# Designing a nanobody against the Gcv operon activator

The target is the Gcv operon activator from Raoultella terrigena.

Target sequence: MKKTEQSAEREGWAESGLANDPPLRAVRAFEAIARLGSITLAAQELAISPSAVSHQLKVLEGYLQIPLTERQGRRLTLSLQGREYYRSIRAGV

Starting nanobody, numbered sequentially: QVQLVESGGGLVQAGGSLRLSCAVSGRTSSVNIVGWFRQAPGKEREFVAGINLDTGTTYVADSAKGRFTISRDNAKNSVYLQMDSLKPEDTALYYCAAIRRGRISTADDPEYYDYWGQGTQVTVSS

Folding the sequences together gives this model.
């Protein structure tokens, strides 16, 4: 039974909110992709390669266990879950 | 349902300057990225510069860095390419193009661009 004993660990991070948060670097990459509509522009803003941006997107998808993007042929768009997640990180929650 | 019209092309001597304009009309809110491409005879279409219309974020191809500047005037639904220090190898047909909102694109890949203008010729003489 870990819940009450684990509350101290969760409260210890409460000022940072990092205990249950997704990887910050991956969240930043996804936010930039969604806001700018472009892996190329996101890569430039974050000062990393386009492949590193794509890698961070996959890292976030793996962490959340949901698809954030979807393909129709060569077209890439946000998935429904991706749009919902983007709204949540813009709102600060 | 978006139309793009380029203007400002012409003949200029090497070292000179030109300013290209791209007027965007129709459902202008349906696009969020405008890019400039160029095509010289016998060559494939080449990315020059792009801009995100919401944020003003720009991306300029290496061949144009330091010489070309892309900008926007959202009130006029227009995007500009200021071309300075022009060289004969800049001679090409210049196109503006736009990407629909909701895409996750690679801004330098013409296959992501949904709407294209007819082009304006730039000729740089020595």
């Amino acid at each position: 039974m870990k819940k009450t004993e684990q509350s101290a660990e969760r409260e210890g991070w409460a000022e940072s909110g990092l205990a249950n948060d997704p990887p910050l670097r991956a969240v930043r990459a996804f936010e930039a992709i969604a806001r700018l509509g472009s892996i190329t522009l996101a890569a430039q803003e974050l000062a990393i390669s386009p492949s590193a941006v794509s890698h961070q997107l996959k890292v976030l998808e793996g962490y959340l266990q949901i698809p954030l993007t979807e393909r129709q042929g060569r077209r890439l768009t946000l998935s429904l879950q991706g749009r919902e997640y983007y709204r949540s990180i813009r709102a600060g929650v | 349902q978006v139309q793009l019209v380029e203007s400002g092309g012409g003949l200029v001597q090497a070292g000179g300057s030109l300013r290209l304009s791209c007027a965007v009309s129709g459902r202008t809110s349906s696009v969020n990225i405008v890019g400039w491409f160029r095509q010289a005879p016998g060559k494939e279409r080449e990315f020059v510069a792009g801009i995100n219309l919401d944020t003003g974020t720009t991306y300029v191809a290496d061949s144009a860095k330091g010489r070309f500047t892309i900008s926007r005037d959202n009130a006029k639904n227009s995007v500009y390419l200021q071309m300075d220090s022009l060289k004969p190898e800049d001679t090409a047909l210049y196109y503006c193009a736009a990407i629909r909102r909701g895409r996750i694109s690679t801004a330098d890949d013409p296959e992501y661009y949904d709407y294209w203008g007819q082009g304006t010729q730039v000729t740089v003489s020595s």

All structures and binding outcomes here are computed predictions, with no experiment behind them.

## CDR2 position 52 and the approach to the CDR3 tip

Round 1's swap, N52→M, renders the binder far less potent in the prediction. In CDR2, N52 hydrogen-bonds to the backbone of target L36, while the variant has no reliable bound pose. Methionine cannot replace that amide, which probably matters. The starting design stays the parent, the best design so far.

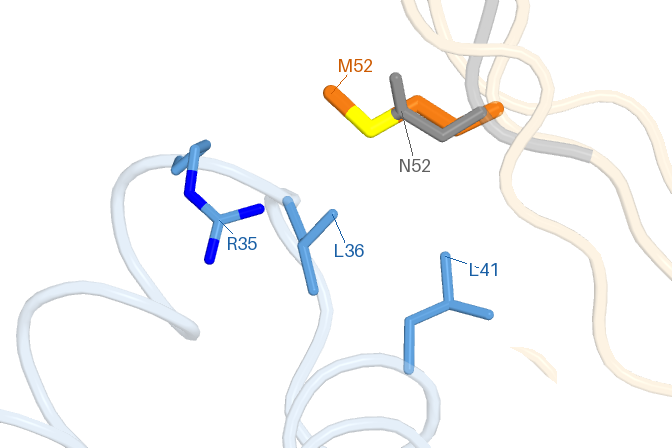
N52→M near target R35, L36 and L41, with the old side chain gray, the new one orange and target residues blue. Each close-up shows one of several predicted models, with close polar atoms joined by dashes; the description keeps to bonds found in a majority of the models.

Round 2 puts G102→I in CDR3; predicted affinity falls far below the parent's. Glycine only grazes target L76, T77 and L78, and the variant finds no dependable placement. A bulky, branched residue may restrict the loop, and the swap is dropped.

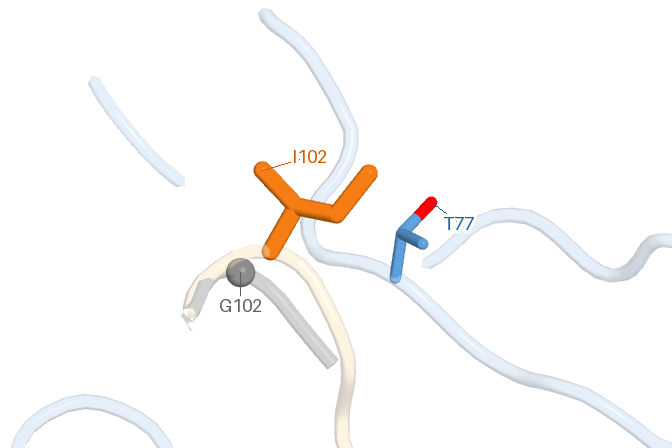
G102→I beside target T77.

In round 3, modelled binding by the R103→I/D108→R variant trails the parent's badly. R103 lies against the similarly charged target R75, and D108 brushes target T40. With no credible variant pose, neither swap can be singled out, and both are discarded.

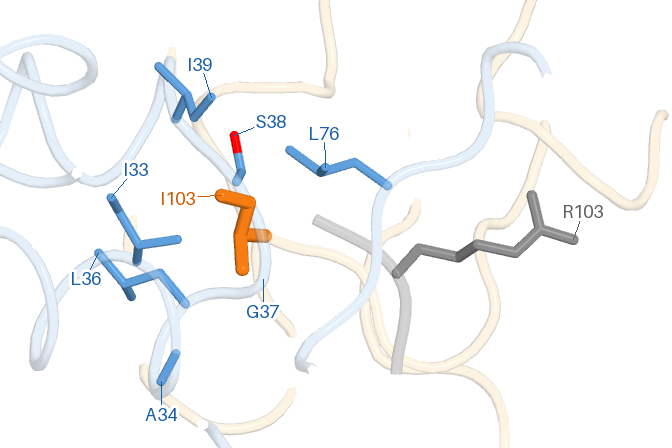
R103→I laid onto the earlier design's pose, near target I33, L36, I39 and L76.

## CDR3 and CDR2 along target L36 to L41

Round 4's A107→I makes the binder far more potent in the model. Isoleucine keeps alanine's backbone hydrogen bond to target T40 and adds side-chain packing against T40 and L41, while binder S105 gains a backbone bond to target S38. Covering nonpolar surface that alanine cannot reach likely explains the gain. This becomes the parent.

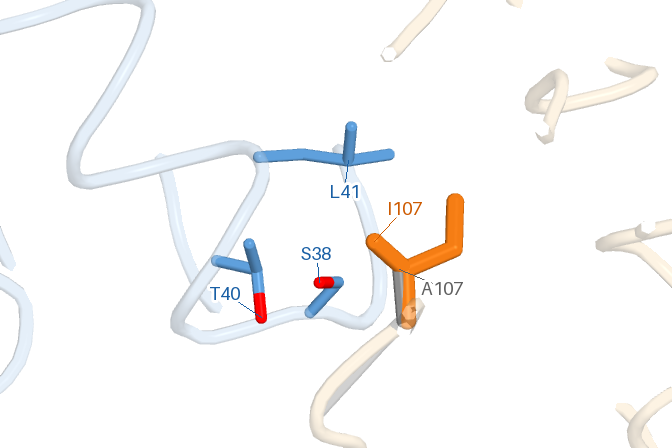
A107→I with target S38, T40 and L41.

Round 5 tries T106→Y; predicted affinity rises above the parent's. Threonine hardly reaches target S38 and T40, whereas tyrosine rests against target I39 and hydrogen-bonds to S54, plausibly thanks to its long ring and terminal hydroxyl. Binder I107 takes over S105's bond to target S38, and D108 gains one to target T40. Y106 is carried forward.

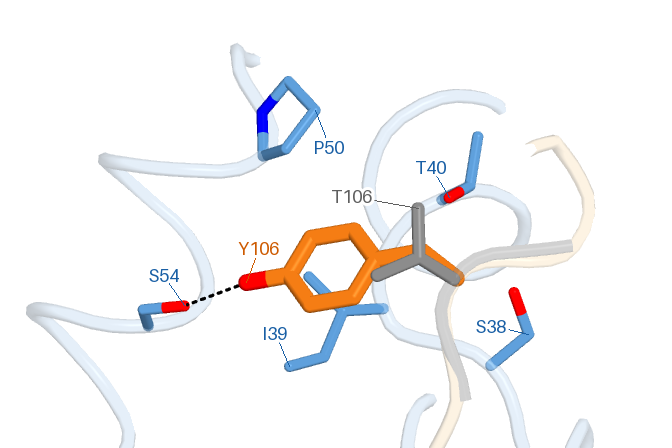
T106→Y among target S38, I39, T40, P50 and S54.

In round 6, computed binding by the N52→V/G102→T variant trails the parent's. Valine gives up the bond to target L36's backbone, and binder T55 loses its packing there. T102 stays as peripheral as glycine. The contacts point toward position 52, without isolating it, and the parent stands.

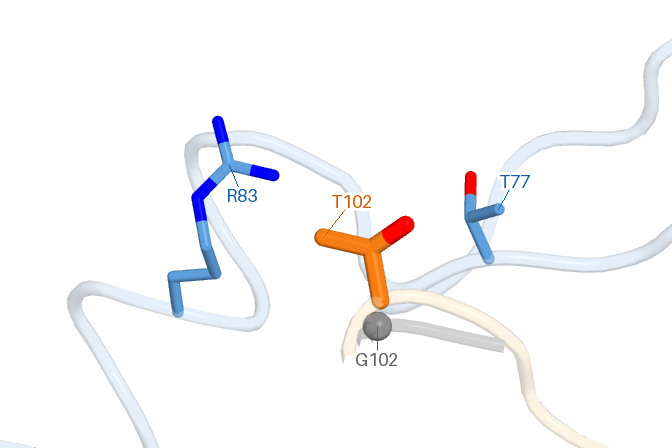
G102→T near target T77 and R83.

Round 7's N52→L/S105→D is predicted to leave the binder much less potent. Leucine touches target L36 and L41, but the N52 bond and T55 packing vanish again. D105 keeps the main-chain pairing with target G37 and I39 but loses serine's additional bond to G37's backbone. Either loss could matter, and neither swap stays.

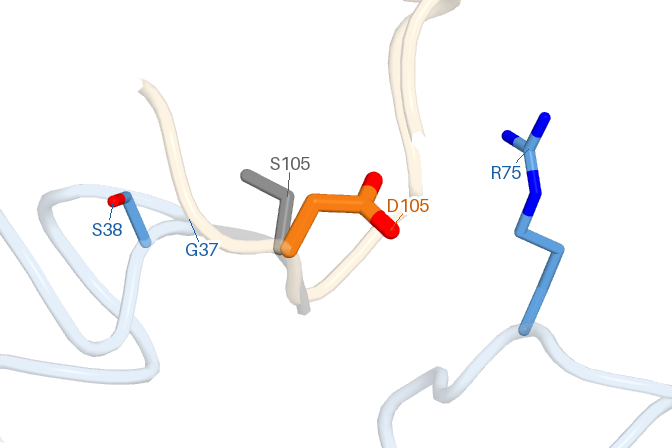
S105→D beside target G37, S38 and R75.

## Around target R75

Round 8 introduces T57→S/R103→T; modelled affinity increases over the parent's. In CDR2, position 57 shifts from target L36 to L41, which binder Y59 releases. T103 hydrogen-bonds to target R75, replacing a like-charge contact. That looks favorable, but binder R100 now approaches R75 and the credit cannot be divided. Both swaps enter the parent.

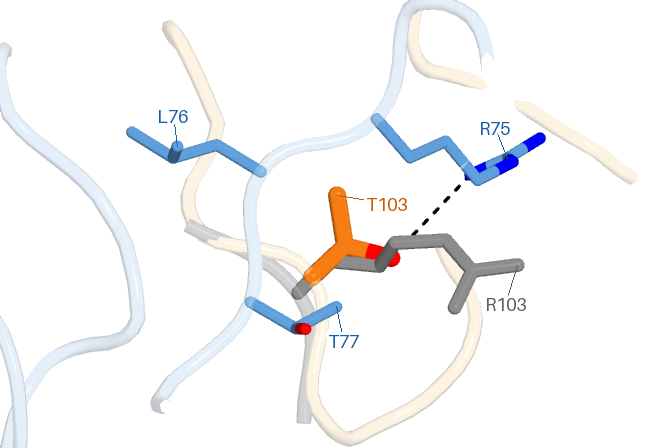
R103→T with target R75, L76 and T77.

In round 9, predicted binding by the G102→L/D114→W variant falls short of the parent's. L102 gains a main-chain bond with target L78 and contact with R83, while W114 trades a salt bridge to target R75 for packing against it. The added contacts don't explain the decline, and the pair is dropped.

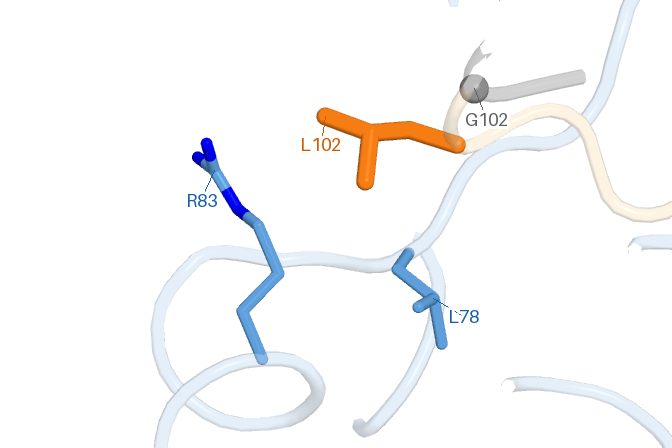
G102→L near target L78 and R83.

Round 10's D114→G leaves the binder about as potent as the parent in the prediction. The salt bridge to target R75 disappears with nothing replacing it, so it seems dispensable and is unlikely to explain round 9 alone. The parent keeps D114.

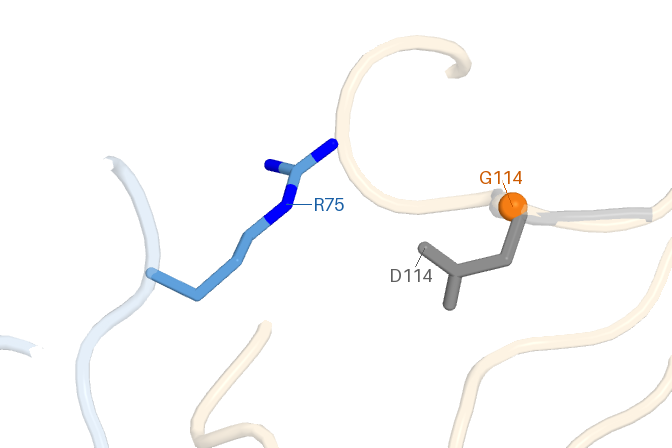
D114→G beside target R75.

## The CDR3 tip and its neighbors

Round 11 tests I107→F; computed affinity drops far below the parent's. Phenylalanine keeps isoleucine's contacts with target T40 and L41 and reaches S38, but binder D108 loses its bond to T40. The rigid ring may fit this spot poorly, so I107 remains.

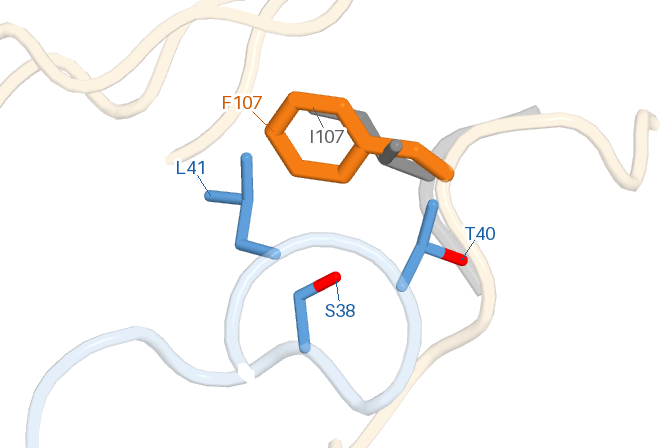
I107→F with target S38, T40 and L41.

In round 12, modelled binding by the T58→K/I104→Y variant lags far behind the parent's. K58 preserves CDR2's backbone bond to target Q44. I104 nestles among target I33, I39, L76, T77 and L78; tyrosine loses I39 and reaches A34 and G37 instead. Binder D108's bond to target T40 also goes. Suspicion falls on position 104, and both swaps are dropped.

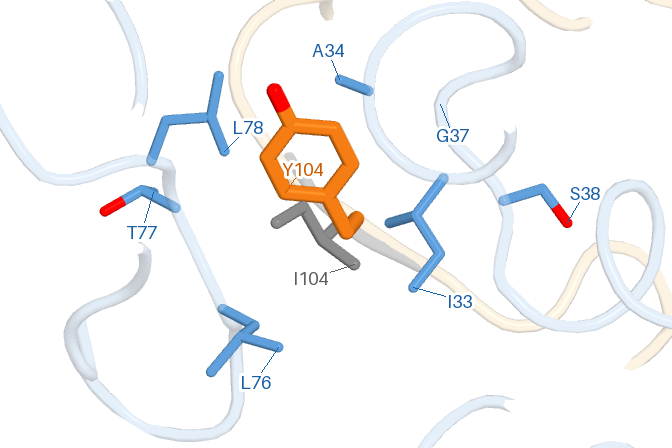
I104→Y among target I33, A34, G37 and L76 to L78.

Round 13's I104→W makes the binder less potent in the model. Tryptophan keeps the main-chain bond with target L76 and reaches F30, A34, L57 and T69, but gives up packing against I39, L76 and T77. This hydrophobic pocket apparently rewards shape over reach, and I104 stays.

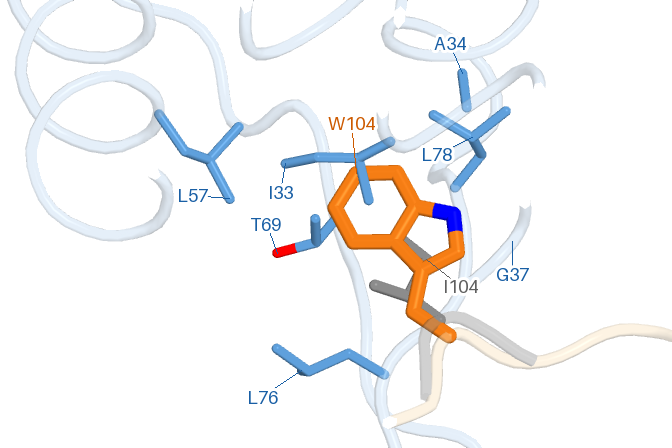
I104→W among target I33, A34, L57, T69, L76 and L78.

Round 14 makes I104→Y alone; predicted affinity decreases sharply from the parent's. Tyrosine still meets target I33, L76 and L78 but loses I39 and T77, and this swap suffices to account for round 12. Since the larger tryptophan costs less, tyrosine's hydroxyl may be an extra burden in nonpolar surroundings. The parent is unchanged.

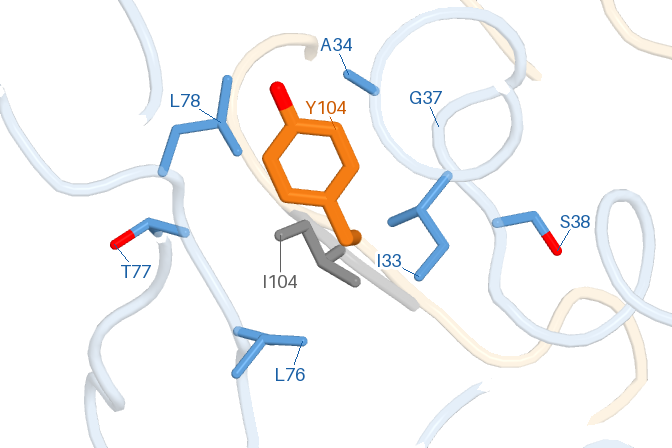
I104→Y with target I33, L76, T77 and L78.

In round 15, computed binding by the N52→K/Y106→N variant is far weaker than the parent's. Lysine lies against target L36 and L41 without asparagine's backbone bond, and binder T55 again leaves L36. N106 only skims target I39, where the ring used to sit. Both changes plausibly hurt, and neither is kept.

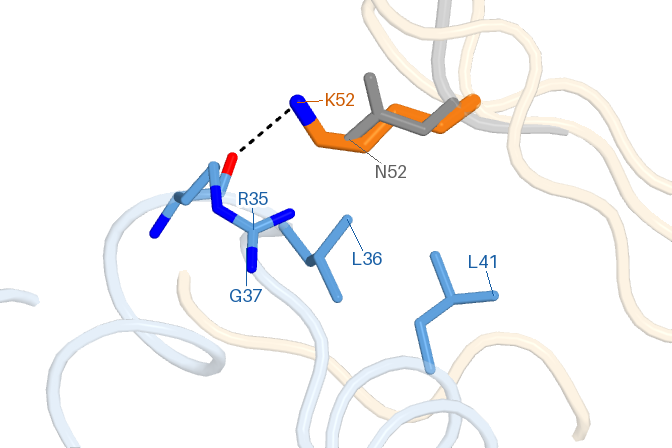
N52→K near target R35, L36, G37 and L41.

Round 16's T58→S/I107→A renders the binder less potent in the prediction. S58 loses the backbone bond to target Q44. A107 bonds to target S38 and T40 through its backbone but gives up the packing against T40 and L41. That fits round 4, though position 58 may contribute. The parent stands.

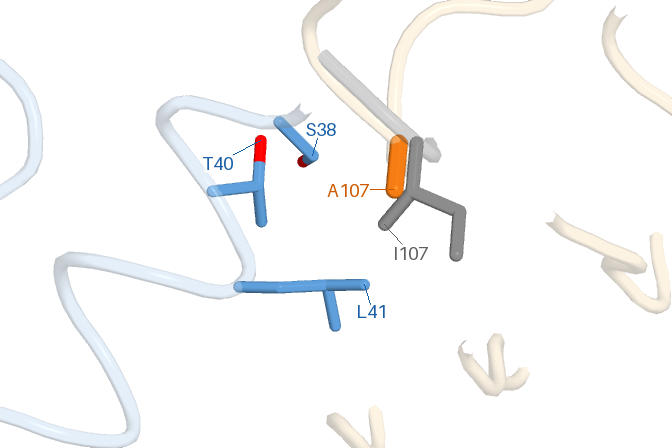
I107→A with target S38, T40 and L41.

Round 17 combines S105→R/D108→Q; modelled affinity plunges relative to the parent's. S105 bonds to target G37 and I39, and D108 to T40, but the variant has no trustworthy pose. Arginine may crowd the backbone pairing, although the swaps cannot be separated. Both are discarded.

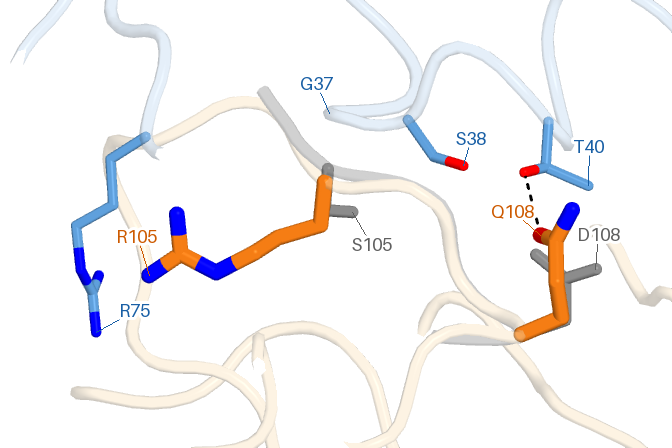
S105→R/D108→Q near target G37, S38, T40 and R75.

## CDR1 and the CDR3 backbone pairing

In round 18, predicted binding by the binder's I33→L variant resembles the parent's. Either side chain at this CDR1 position just brushes target L36, G37 and S38, with leucine also grazing L41. Such a marginal contact probably has little influence, and the parent keeps isoleucine.

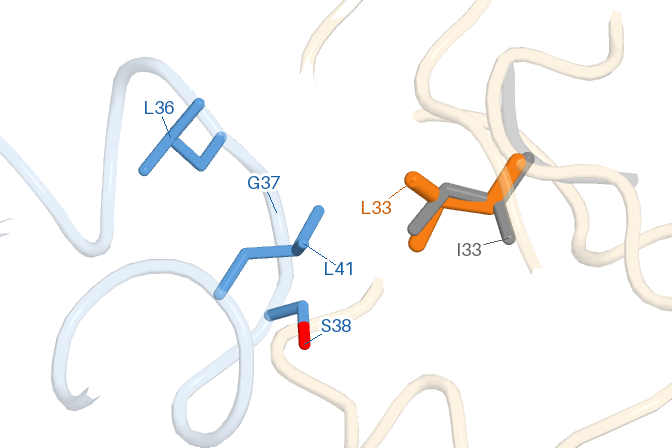
Binder I33→L near target L36, G37, S38 and L41.

Round 19's I104→L/S105→N is expected to make the binder less potent. Leucine loses target I39 and touches G37 instead. N105 keeps serine's bonds and adds more to target S38, while binder E111 loses its salt bridge to target R74. The I39 loss echoes the aromatic swaps, but the cause is not isolated. The pair is dropped.

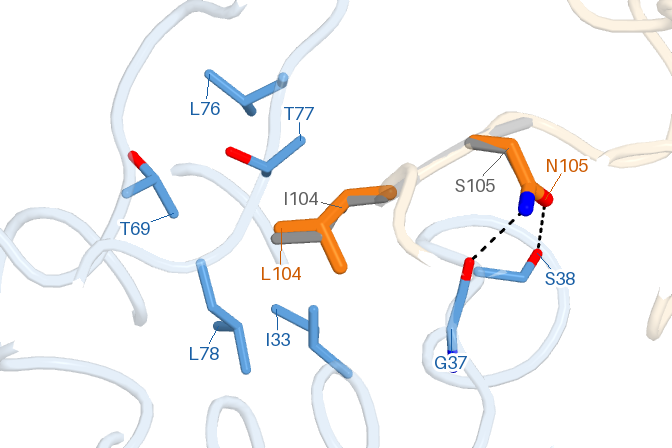
I104→L/S105→N among target I33, G37, S38, T69 and L76 to L78.

## What the target wants from a binder

The best design is the round 8 parent, carrying T57→S/R103→T/T106→Y/A107→I. It has a confidently modelled interface and is predicted to bind far better than the start.

Final sequence: QVQLVESGGGLVQAGGSLRLSCAVSGRTSSVNIVGWFRQAPGKEREFVAGINLDTGSTYVADSAKGRFTISRDNAKNSVYLQMDSLKPEDTALYYCAAIRRGTISYIDDPEYYDYWGQGTQVTVSS

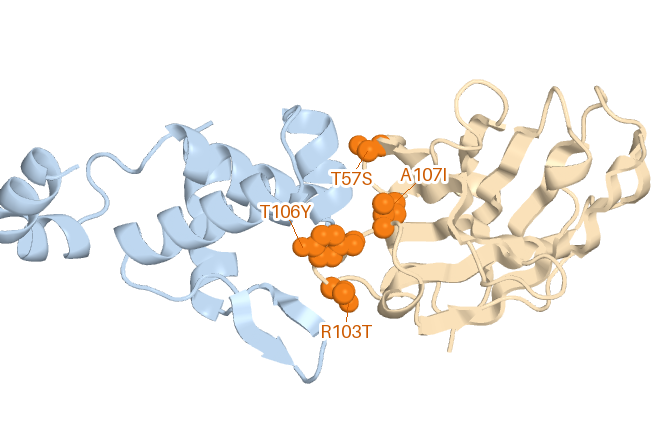
The final complex, with the target pale blue, the binder pale orange and side chains that differ from the start as orange spheres.

The predictions favor a CDR3 that pairs its backbone with target G37, I39, T40 and L76 while presenting well-fitted hydrophobic side chains. That means isoleucine at 104 in the pocket lined by target I33, I39, L76 and L78, tyrosine at 106 against target I39, and isoleucine at 107 over target T40 and L41.

Around that core, they favor small polar residues: N52 for target L36's backbone and, on evidence from paired swaps only, S105 for target G37, T103 for target R75 and S57 by target L41. Binder D108 and E111 supply polar contacts to target T40 and R74, though neither was tested alone. Binder positions 33 and 114 each tolerate the one swap tried in isolation.

The models argue against aromatics at 104 or 107, replacing G102, and trading N52's hydrogen bond for packing. Extra contacts are not enough when the existing fit is lost.